Mutations in a minibinder against an FHA domain-containing protein

The target was an FHA domain-containing protein.

Target sequence: MSLHKYVFTVISGPDIGRIFELEVGRTLLGRLEEQPDDPEDVRRWTFLDKTVSRVHAELVLKDPGVPVLNHLSKTNDTFVNKRRITSENLQDGQVFQMGQTAVLMEVVQRVSRKN

Starting binder sequence: QEEEEELYAALNAGEGIELDDLDPEQQKDTFAFAYELVGFMPPSEEAFRAFFQQHSRLWVKLYLRRELRRRQ

Backbone model:
Amino acid sequence: MSLHKYVFTVISGPDIGRIFELEVGRTLLGRLEEQPDDPEDVRRWTFLDKTVSRVHAELVLKDPGVPVLNHLSKTNDTFVNKRRITSENLQDGQVFQMGQTAVLMEVVQRVSRKN
Amino acid sequence: QEEEEELYAALNAGEGIELDDLDPEQQKDTFAFAYELVGFMPPSEEAFRAFFQQHSRLWVKLYLRRELRRRQ
């Protein structure tokens, strides 16, 4: 049973209000939609924001671990709190930005475990 | 106290909560929360206020969820 869930909410740009839950493994972030030849173990979050690159960044989650945001785009930057990043371990309450799209991460713990 | 508990019950039930349902201090805190996170992105404070009002239900939900987690 996982002790934490990582919930991402889009808080700016055309996708505002969309909510994603991060799963263990690799998730690609960008404008490019799911492709027929995508590996079965790769997921995609696809954004409408045209200022986001086709393949902009990725989130990697290991179990155990915390989400790691890695920058992938050759043409546009990825920011955490206005700071350009290459690779960043995300903490509860942090916001990352790709183009005009900002995304808030929240760490949700399981409320009760009776042992 | 009781009104606050009703807000958290509505939040947990997935119901939309309006900004006007919050007391004035909570409304101010919701705005400050949103401004801290994205207030730097709009071209002006006036543009940010319009953006905040346009998406106030989202900001109320995120604010209350953070406050609920803080109390746990």
């Amino acid at each position: 049973m996982s002790l934490h869930k990582y919930v991402f909410t889009v808080i700016s740009g055309p996708d505002i209000g969309r909510i994603f839950e991060l799963e263990v493994g690799r998730t690609l972030l960008g404008r490019l939609e799911e492709q027929p030849d995508d590996p079965e173990d790769v997921r995609r979050w696809t954004f409408l924001d045209k200022t986001v690159s086709r393949v902009h960044a990725e989130l990697v989650l290991k179990d155990p671990g915390v989400p790691v945001l890695n920058h992938l785009s050759k043409t546009n930057d990825t920011f955490v709190n206005k700071r350009r990043i290459t690779s960043e371990n995300l903490q509860d309450g942090q916001v990352f930005q790709m183009g005009q799209t900002a995304v808030l991460m929240e760490v949700v713990q399981r409320v009760s475990r009776k042992n | 106290q009781e009104e606050e508990e009703e807000l958290y019950a509505a939040l947990n039930a997935g119901e939309g909560i309006e900004l006007d349902d919050l007391d004035p201090e909570q409304q101010k805190d919701t705005f400050a929360f949103a401004y801290e996170l994205v207030g730097f992105m709009p071209p002006s404070e006036e543009a940010f206020r319009a953006f905040f009002q346009q998406h106030s239900r989202l900001w109320v939900k995120l604010y209350l969820r953070r406050e609920l987690r803080r109390r746990q």

All structures and binding effects described here were predicted by computation, and none was measured.

The first mutant carried A10M, in helix 1 of the binder, where the alanine had no steady contact with the target. The mutation was predicted to help binding. M10 packed against target V108, while binder L37 lost its contact with target L104. The longer nonpolar side chain probably reached a hydrophobic strand surface that alanine was too short to cover. This mutant became the parent, the design on which further mutations were made and against which they were judged.

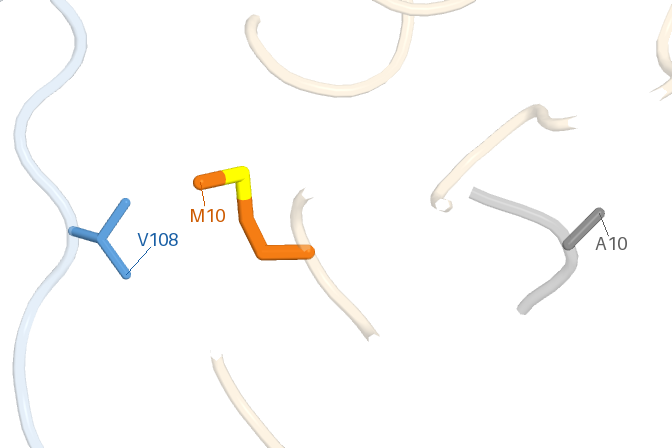
A10M beside target V108, with the old binder overlaid on the new pose and the old side chain in gray, the new one in orange and the target in blue. The close-ups each come from a single predicted structure, whose polar contacts are dashed; the discussion ignores those that don't recur across predictions.

R69Q replaced a helix 3 arginine that formed salt bridges with target D92 and E106 and packed against E106. The mutant was expected to bind much more weakly than the parent. Q69 only grazed D92, and a new contact between binder F51 and target S12 did not compensate. Glutamine is shorter and uncharged, so the loss of charge pairing with this acidic patch was the likely cause. The parent was retained.

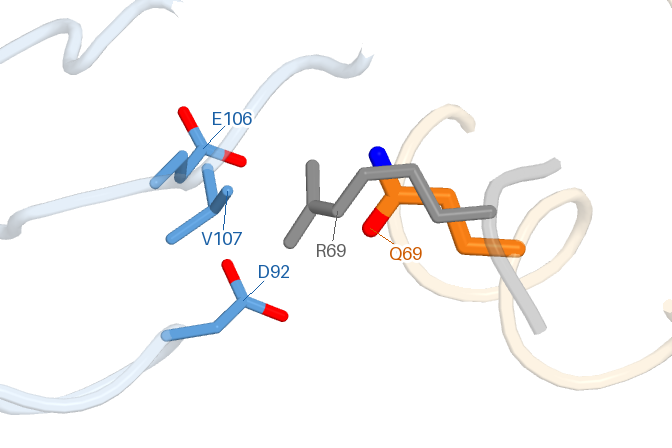
R69Q with target D92, E106 and V107.

L7Y changed a helix 1 leucine that rested on target V108. Relative to the parent, it left the predicted association essentially unaltered. Y7 kept the V108 contact, added packing on target K5 and V7, and donated a hydrogen bond to target E21. The site evidently had room for a ring, but the added contacts brought no clear gain, perhaps because burying polar groups offset their benefit. The mutation was not kept.

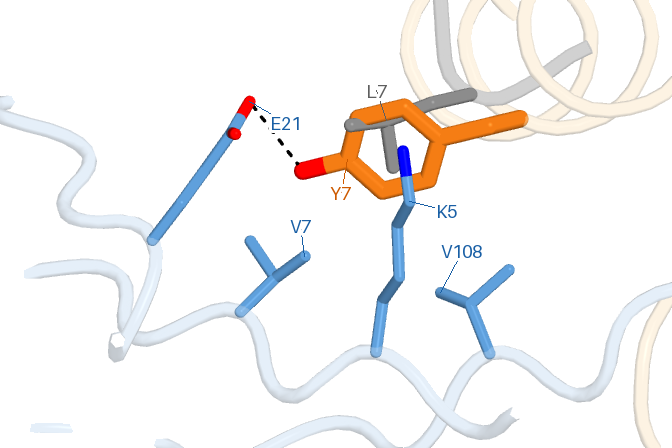
L7Y with target K5, V7, E21 and V108.

E3R and R65A were introduced together. E3, near the binder's N terminus, formed a salt bridge with target R110, and R65, in helix 3, formed one with target E106. The modelled complex appeared far less stable than that of the parent. No reliable binding geometry emerged, so new contacts could not be assigned. Placing a positive charge near R110 and removing one from beside E106 could each have been costly, and the pair was discarded.

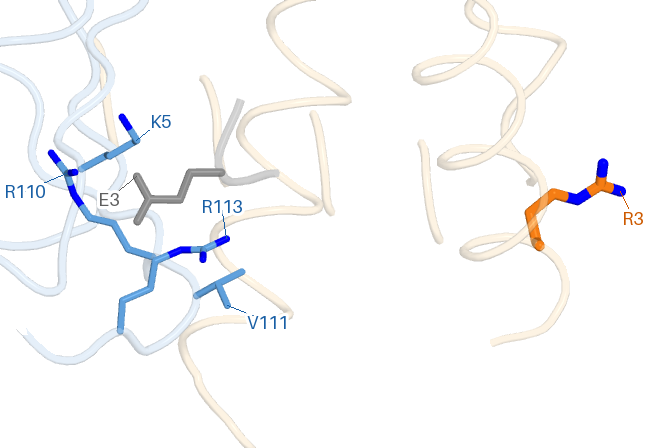
E3R with target K5, R110, V111 and R113, the mutant overlaid on the parent's pose.

R65L altered only the helix 3 arginine paired with target E106. It was predicted to hurt binding. L65 made no lasting contact with the target, although binder L37 regained its contact with target L104. Leucine suits a helix but offers nothing to a carboxylate, which suggested that this position contributed through its charge and reach. R65 was retained.

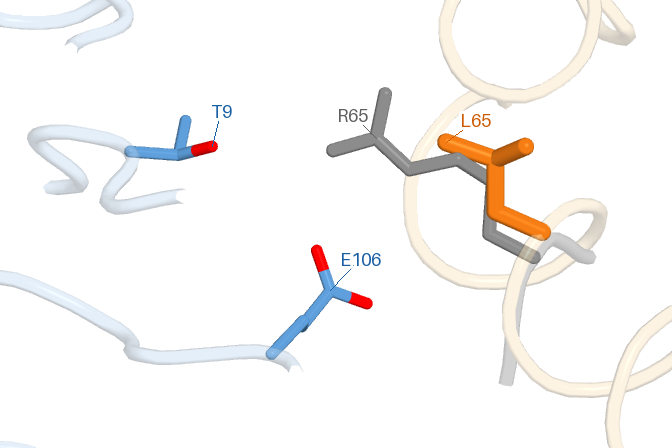
R65L with target T9 and E106.

F40D lay in the binder loop after helix 2, where the phenylalanine packed against target K82 and Q97. The mutant was expected to bind about as tightly as the parent. D40 still packed on K82 and formed a salt bridge with it, but no longer touched Q97, and binder R69 gained packing on target D92. An ion pair appeared to have replaced aromatic packing of similar value. The parent stayed the same.

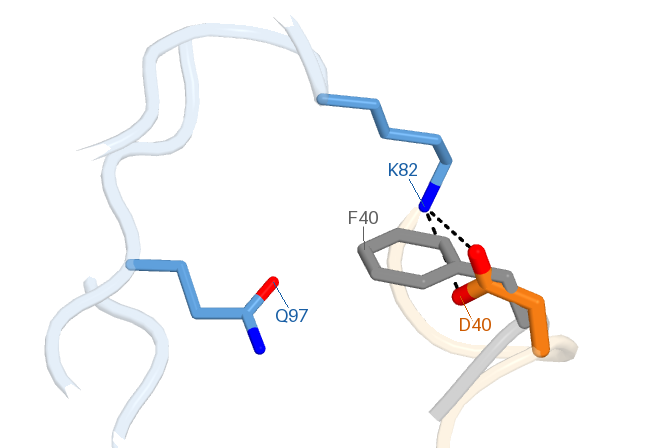
F40D with target K82 and Q97.

M41Q changed the next residue in that loop, a methionine lying against target S12, Q97, Q100 and A102. It weakened the predicted association relative to the parent. Q41 held none of these contacts steadily, while binder L37 again touched target L104. Although several of the surrounding target residues are polar, the site seemed to favor a flexible nonpolar side chain over an amide of similar length, which is costlier to strip of water. The mutant was set aside.

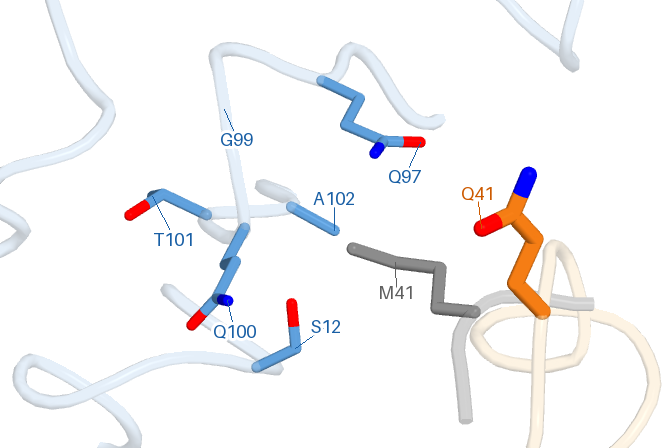
M41Q with target S12, Q97, Q100 and A102.

F40I and R65M together replaced the loop residue that packed on target K82 and Q97 and the arginine that paired with target E106. The computed complex appeared much less stable than the parent's, and the binder's placement was uncertain. Loss of the R65 charge was a plausible contributor, as with R65L, but the share due to F40I could not be separated. Neither mutation was carried forward.

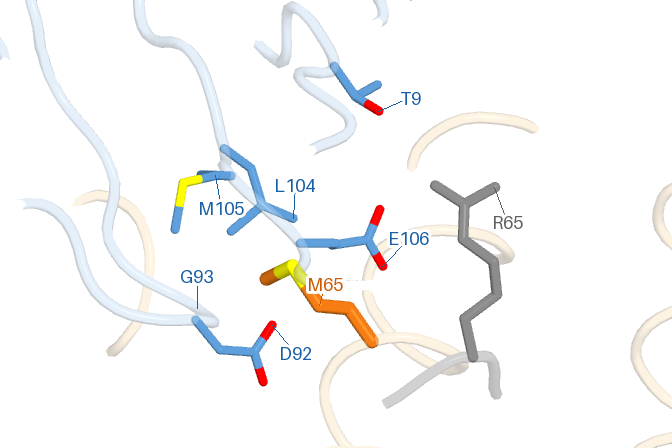
R65M with target T9, D92, L104 and E106, the mutant overlaid on the parent's pose.

E6P was combined with F40D. E6, early in helix 1, packed against target V111, and F40 against target K82 and Q97. The pair was predicted to help binding. P6 kept the V111 contact, and D40 again formed a salt bridge with K82. Further along helix 1, binder M10 gained contacts with target V7 and E106, and binder L11 with target I19. Because F40D alone had made little difference, the gain probably came from E6P, either by itself or in concert with F40D. Proline is well tolerated in the first turn of a helix and may have settled this one closer to the target's strands. The mutant, now carrying E6P, A10M and F40D, became the parent.

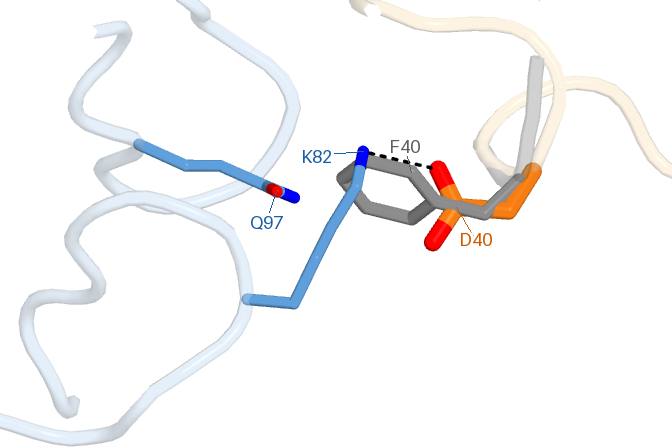
F40D, in the mutant that also carried E6P, with target K82 and Q97.

M41T and H55I changed the loop methionine that contacted target S12, Q97, Q100 and A102 and a helix 3 histidine that packed on target I16. The mutant was expected to bind far more weakly than the parent. It could not be positioned on the target with confidence. Threonine probably lacked the reach of methionine, and a beta-branched isoleucine may have fitted poorly at position 55, but their effects were not resolved. Both were dropped.

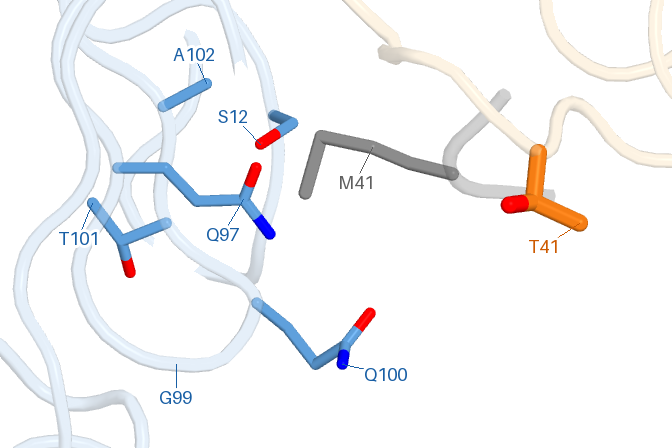
M41T with target S12, Q97, Q100 and A102, the mutant overlaid on the parent's pose.

L62Q was paired with Q72F. L62, in helix 3, packed against target T9 and L104, whereas the binder's C-terminal Q72 had no steady contact. Relative to the parent, the pair greatly weakened the predicted association and left the binding mode undefined. A polar amide against the nonpolar L104 was the more obvious liability, although an effect of the terminal phenylalanine could not be excluded. The parent was retained.

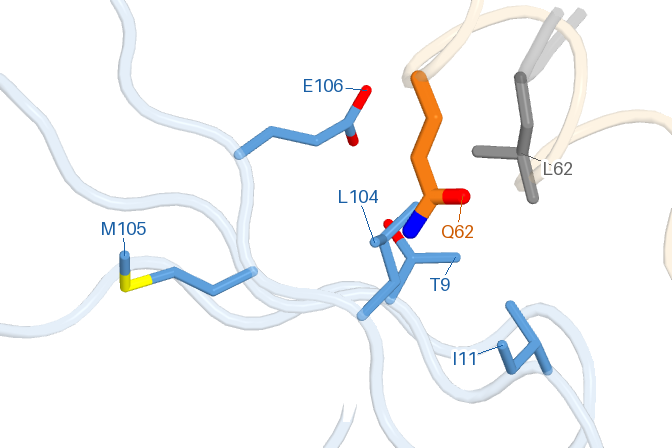
L62Q with target T9, I11, L104 and E106, the mutant overlaid on the parent's pose.

N12R changed a helix 1 asparagine that made no steady contact with the target. The modelled complex appeared far less stable than the parent's. R12 did not engage the target either, but the binder shifted, losing the salt bridges from its E3 and E4 to target R110 and K5, along with the contact between its P6 and target V111. Contacts at position 12 did not explain this result, and an indirect effect on the placement of helix 1 was possible. The mutation was not kept.

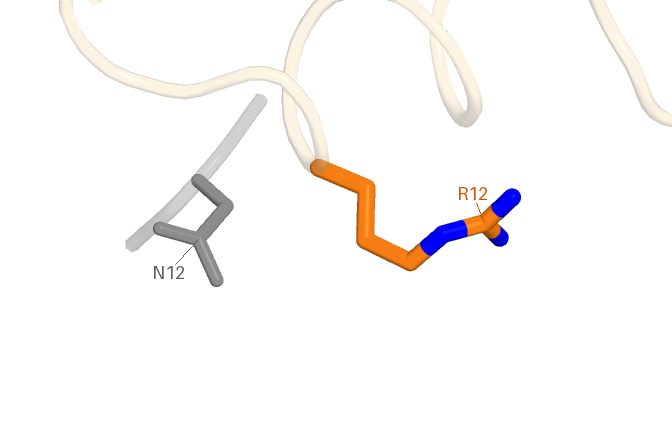
N12R, with the old binder overlaid on the new pose and no target residue close enough to be drawn.

E4L and R69Y replaced charged residues at opposite ends of the binder. E4, in helix 1, paired with target K5 while lying near the like-charged target E21, and R69 packed against and formed salt bridges with target D92 and E106. The combination was predicted to hurt binding severely, and it yielded no dependable arrangement of the complex. Loss of the R69 charge could have sufficed, given R69Q, so little could be concluded about E4L. The pair was discarded.

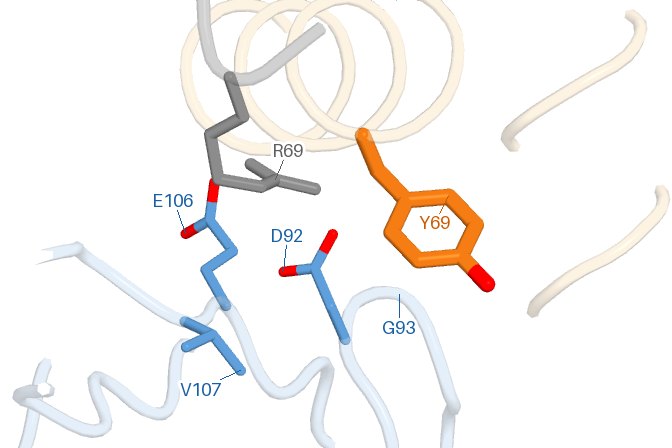
R69Y with target D92, E106 and V107, the mutant overlaid on the parent's pose.

L11R and D40E changed the helix 1 leucine that packed on target I19 and the loop aspartate that paired with target K82. The mutant was expected to bind more weakly than the parent. E40 preserved the salt bridge, though not the packing on K82, and R11 found no steady partner. Binder E4 and P6 also lost their contacts with target K5 and V111. This pattern suggested that a charged residue facing I19 had loosened helix 1, although neither mutation was tested alone. The parent stayed the same.

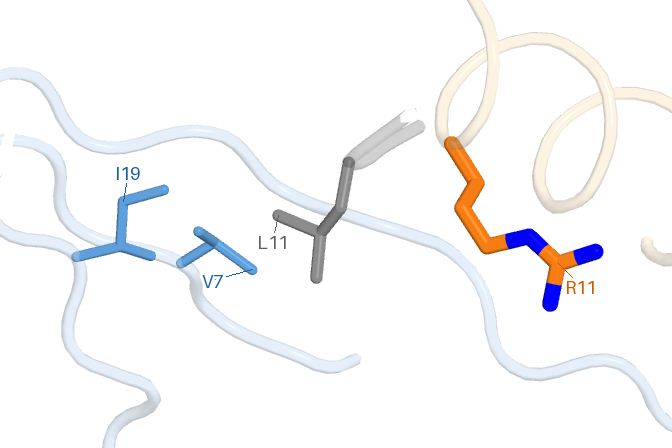
L11R with target V7 and I19.

V38R replaced a helix 2 valine that packed against target I11. It greatly weakened the predicted association relative to the parent. R38 made only glancing contact with target I11, S12 and A102. Binder E3, M10 and L11 lost contacts with target R110, V7 and I19, respectively. A long, charged side chain probably could not fit the compact hydrophobic site, and the disturbance seemed to spread to helix 1. V38 was retained.

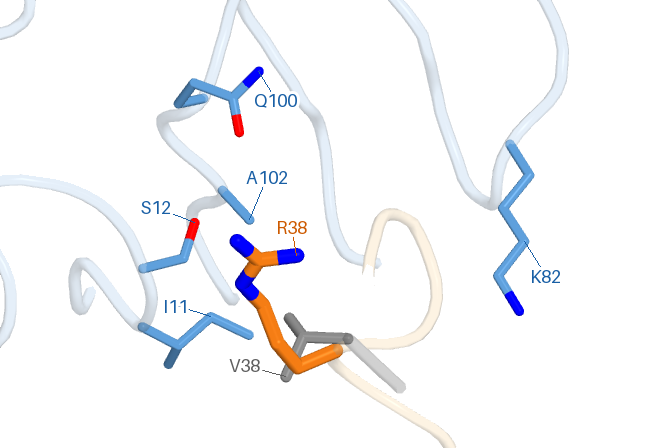
V38R with target I11, S12 and A102.

M41S and H55D changed the methionine lying on target S12, Q97, Q100 and A102 and the histidine on target I16. The computed complex appeared much less stable than the parent's. S41 had no steady contact, whereas D55 still touched I16. The binder shifted, bringing its L37 onto target L104 but detaching its E3, E4 and P6 from target R110, K5 and V111. The result agreed with a need for a long nonpolar residue at position 41, though a carboxylate beside I16 may also have been unfavorable. Both mutations were dropped.

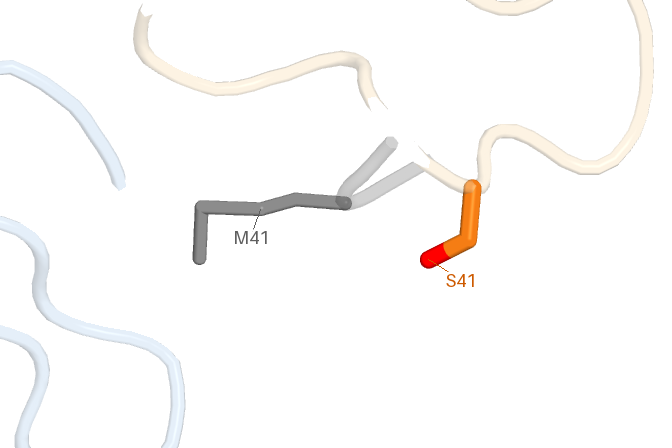
M41S, with the old binder overlaid on the new pose and no target residue close enough to be drawn.

E4N and F51N replaced the glutamate that paired with target K5 and a helix 3 phenylalanine that packed on target I16. Together they were predicted to hurt binding severely. Neither asparagine held a contact, and the binder moved, separating its E3, P6 and M10 from target R110, V111 and V7. The loss of an ion pair and of aromatic cover over I16 could both have contributed, and their shares were unknown. The parent was retained.

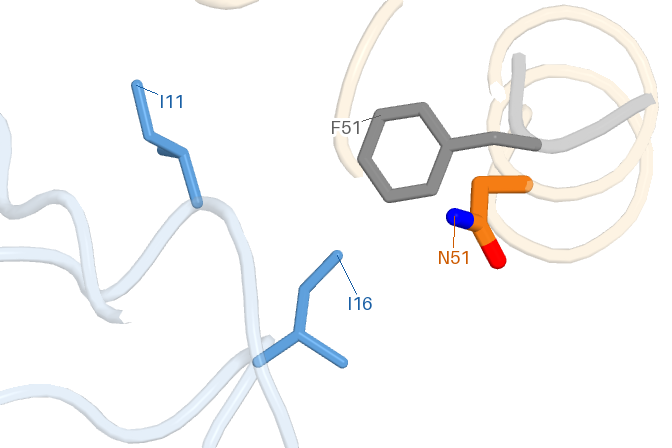
F51N with target I11 and I16.

The best design overall carried E6P, A10M and F40D. It was predicted to bind better than the starting binder, and its interface was modelled with confidence.

Final binder sequence: QEEEEPLYAMLNAGEGIELDDLDPEQQKDTFAFAYELVGDMPPSEEAFRAFFQQHSRLWVKLYLRRELRRRQ

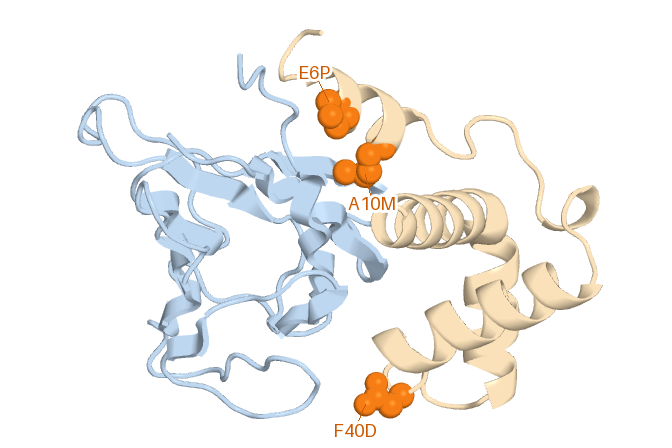
The final complex, with the target in pale blue, the binder in pale orange and the side chains that differ from the start as orange spheres.

Overall, the predictions favored a binder that covered the target's hydrophobic strands and matched the charges around them. In the center, binder L37, V38 and W59 packed on target I11, binder L62 on target T9 and L104, and binder F51, H55 and L58 on target I16. Single mutations supported a compact nonpolar residue at binder position 38 and methionine at 41, while the evidence for positions 51, 55 and 62 came only from paired mutations. In helix 1, the favored arrangement had proline at 6 against target V111, leucine or tyrosine at 7 and methionine at 10 against target V108, and leucine at 11 against target I19.

Among the charges, the predictions favored arginine at binder position 69, facing target D92 and E106, and at 65, facing E106. With less direct support, they favored acidic residues at 3 and 4, opposite target R110 and K5. Position 40 accepted either phenylalanine or aspartate beside target K82. The changes to avoid were removing the charge of either arginine, placing polar or charged side chains on the hydrophobic contacts, and introducing arginine at position 12, even though that position did not touch the target.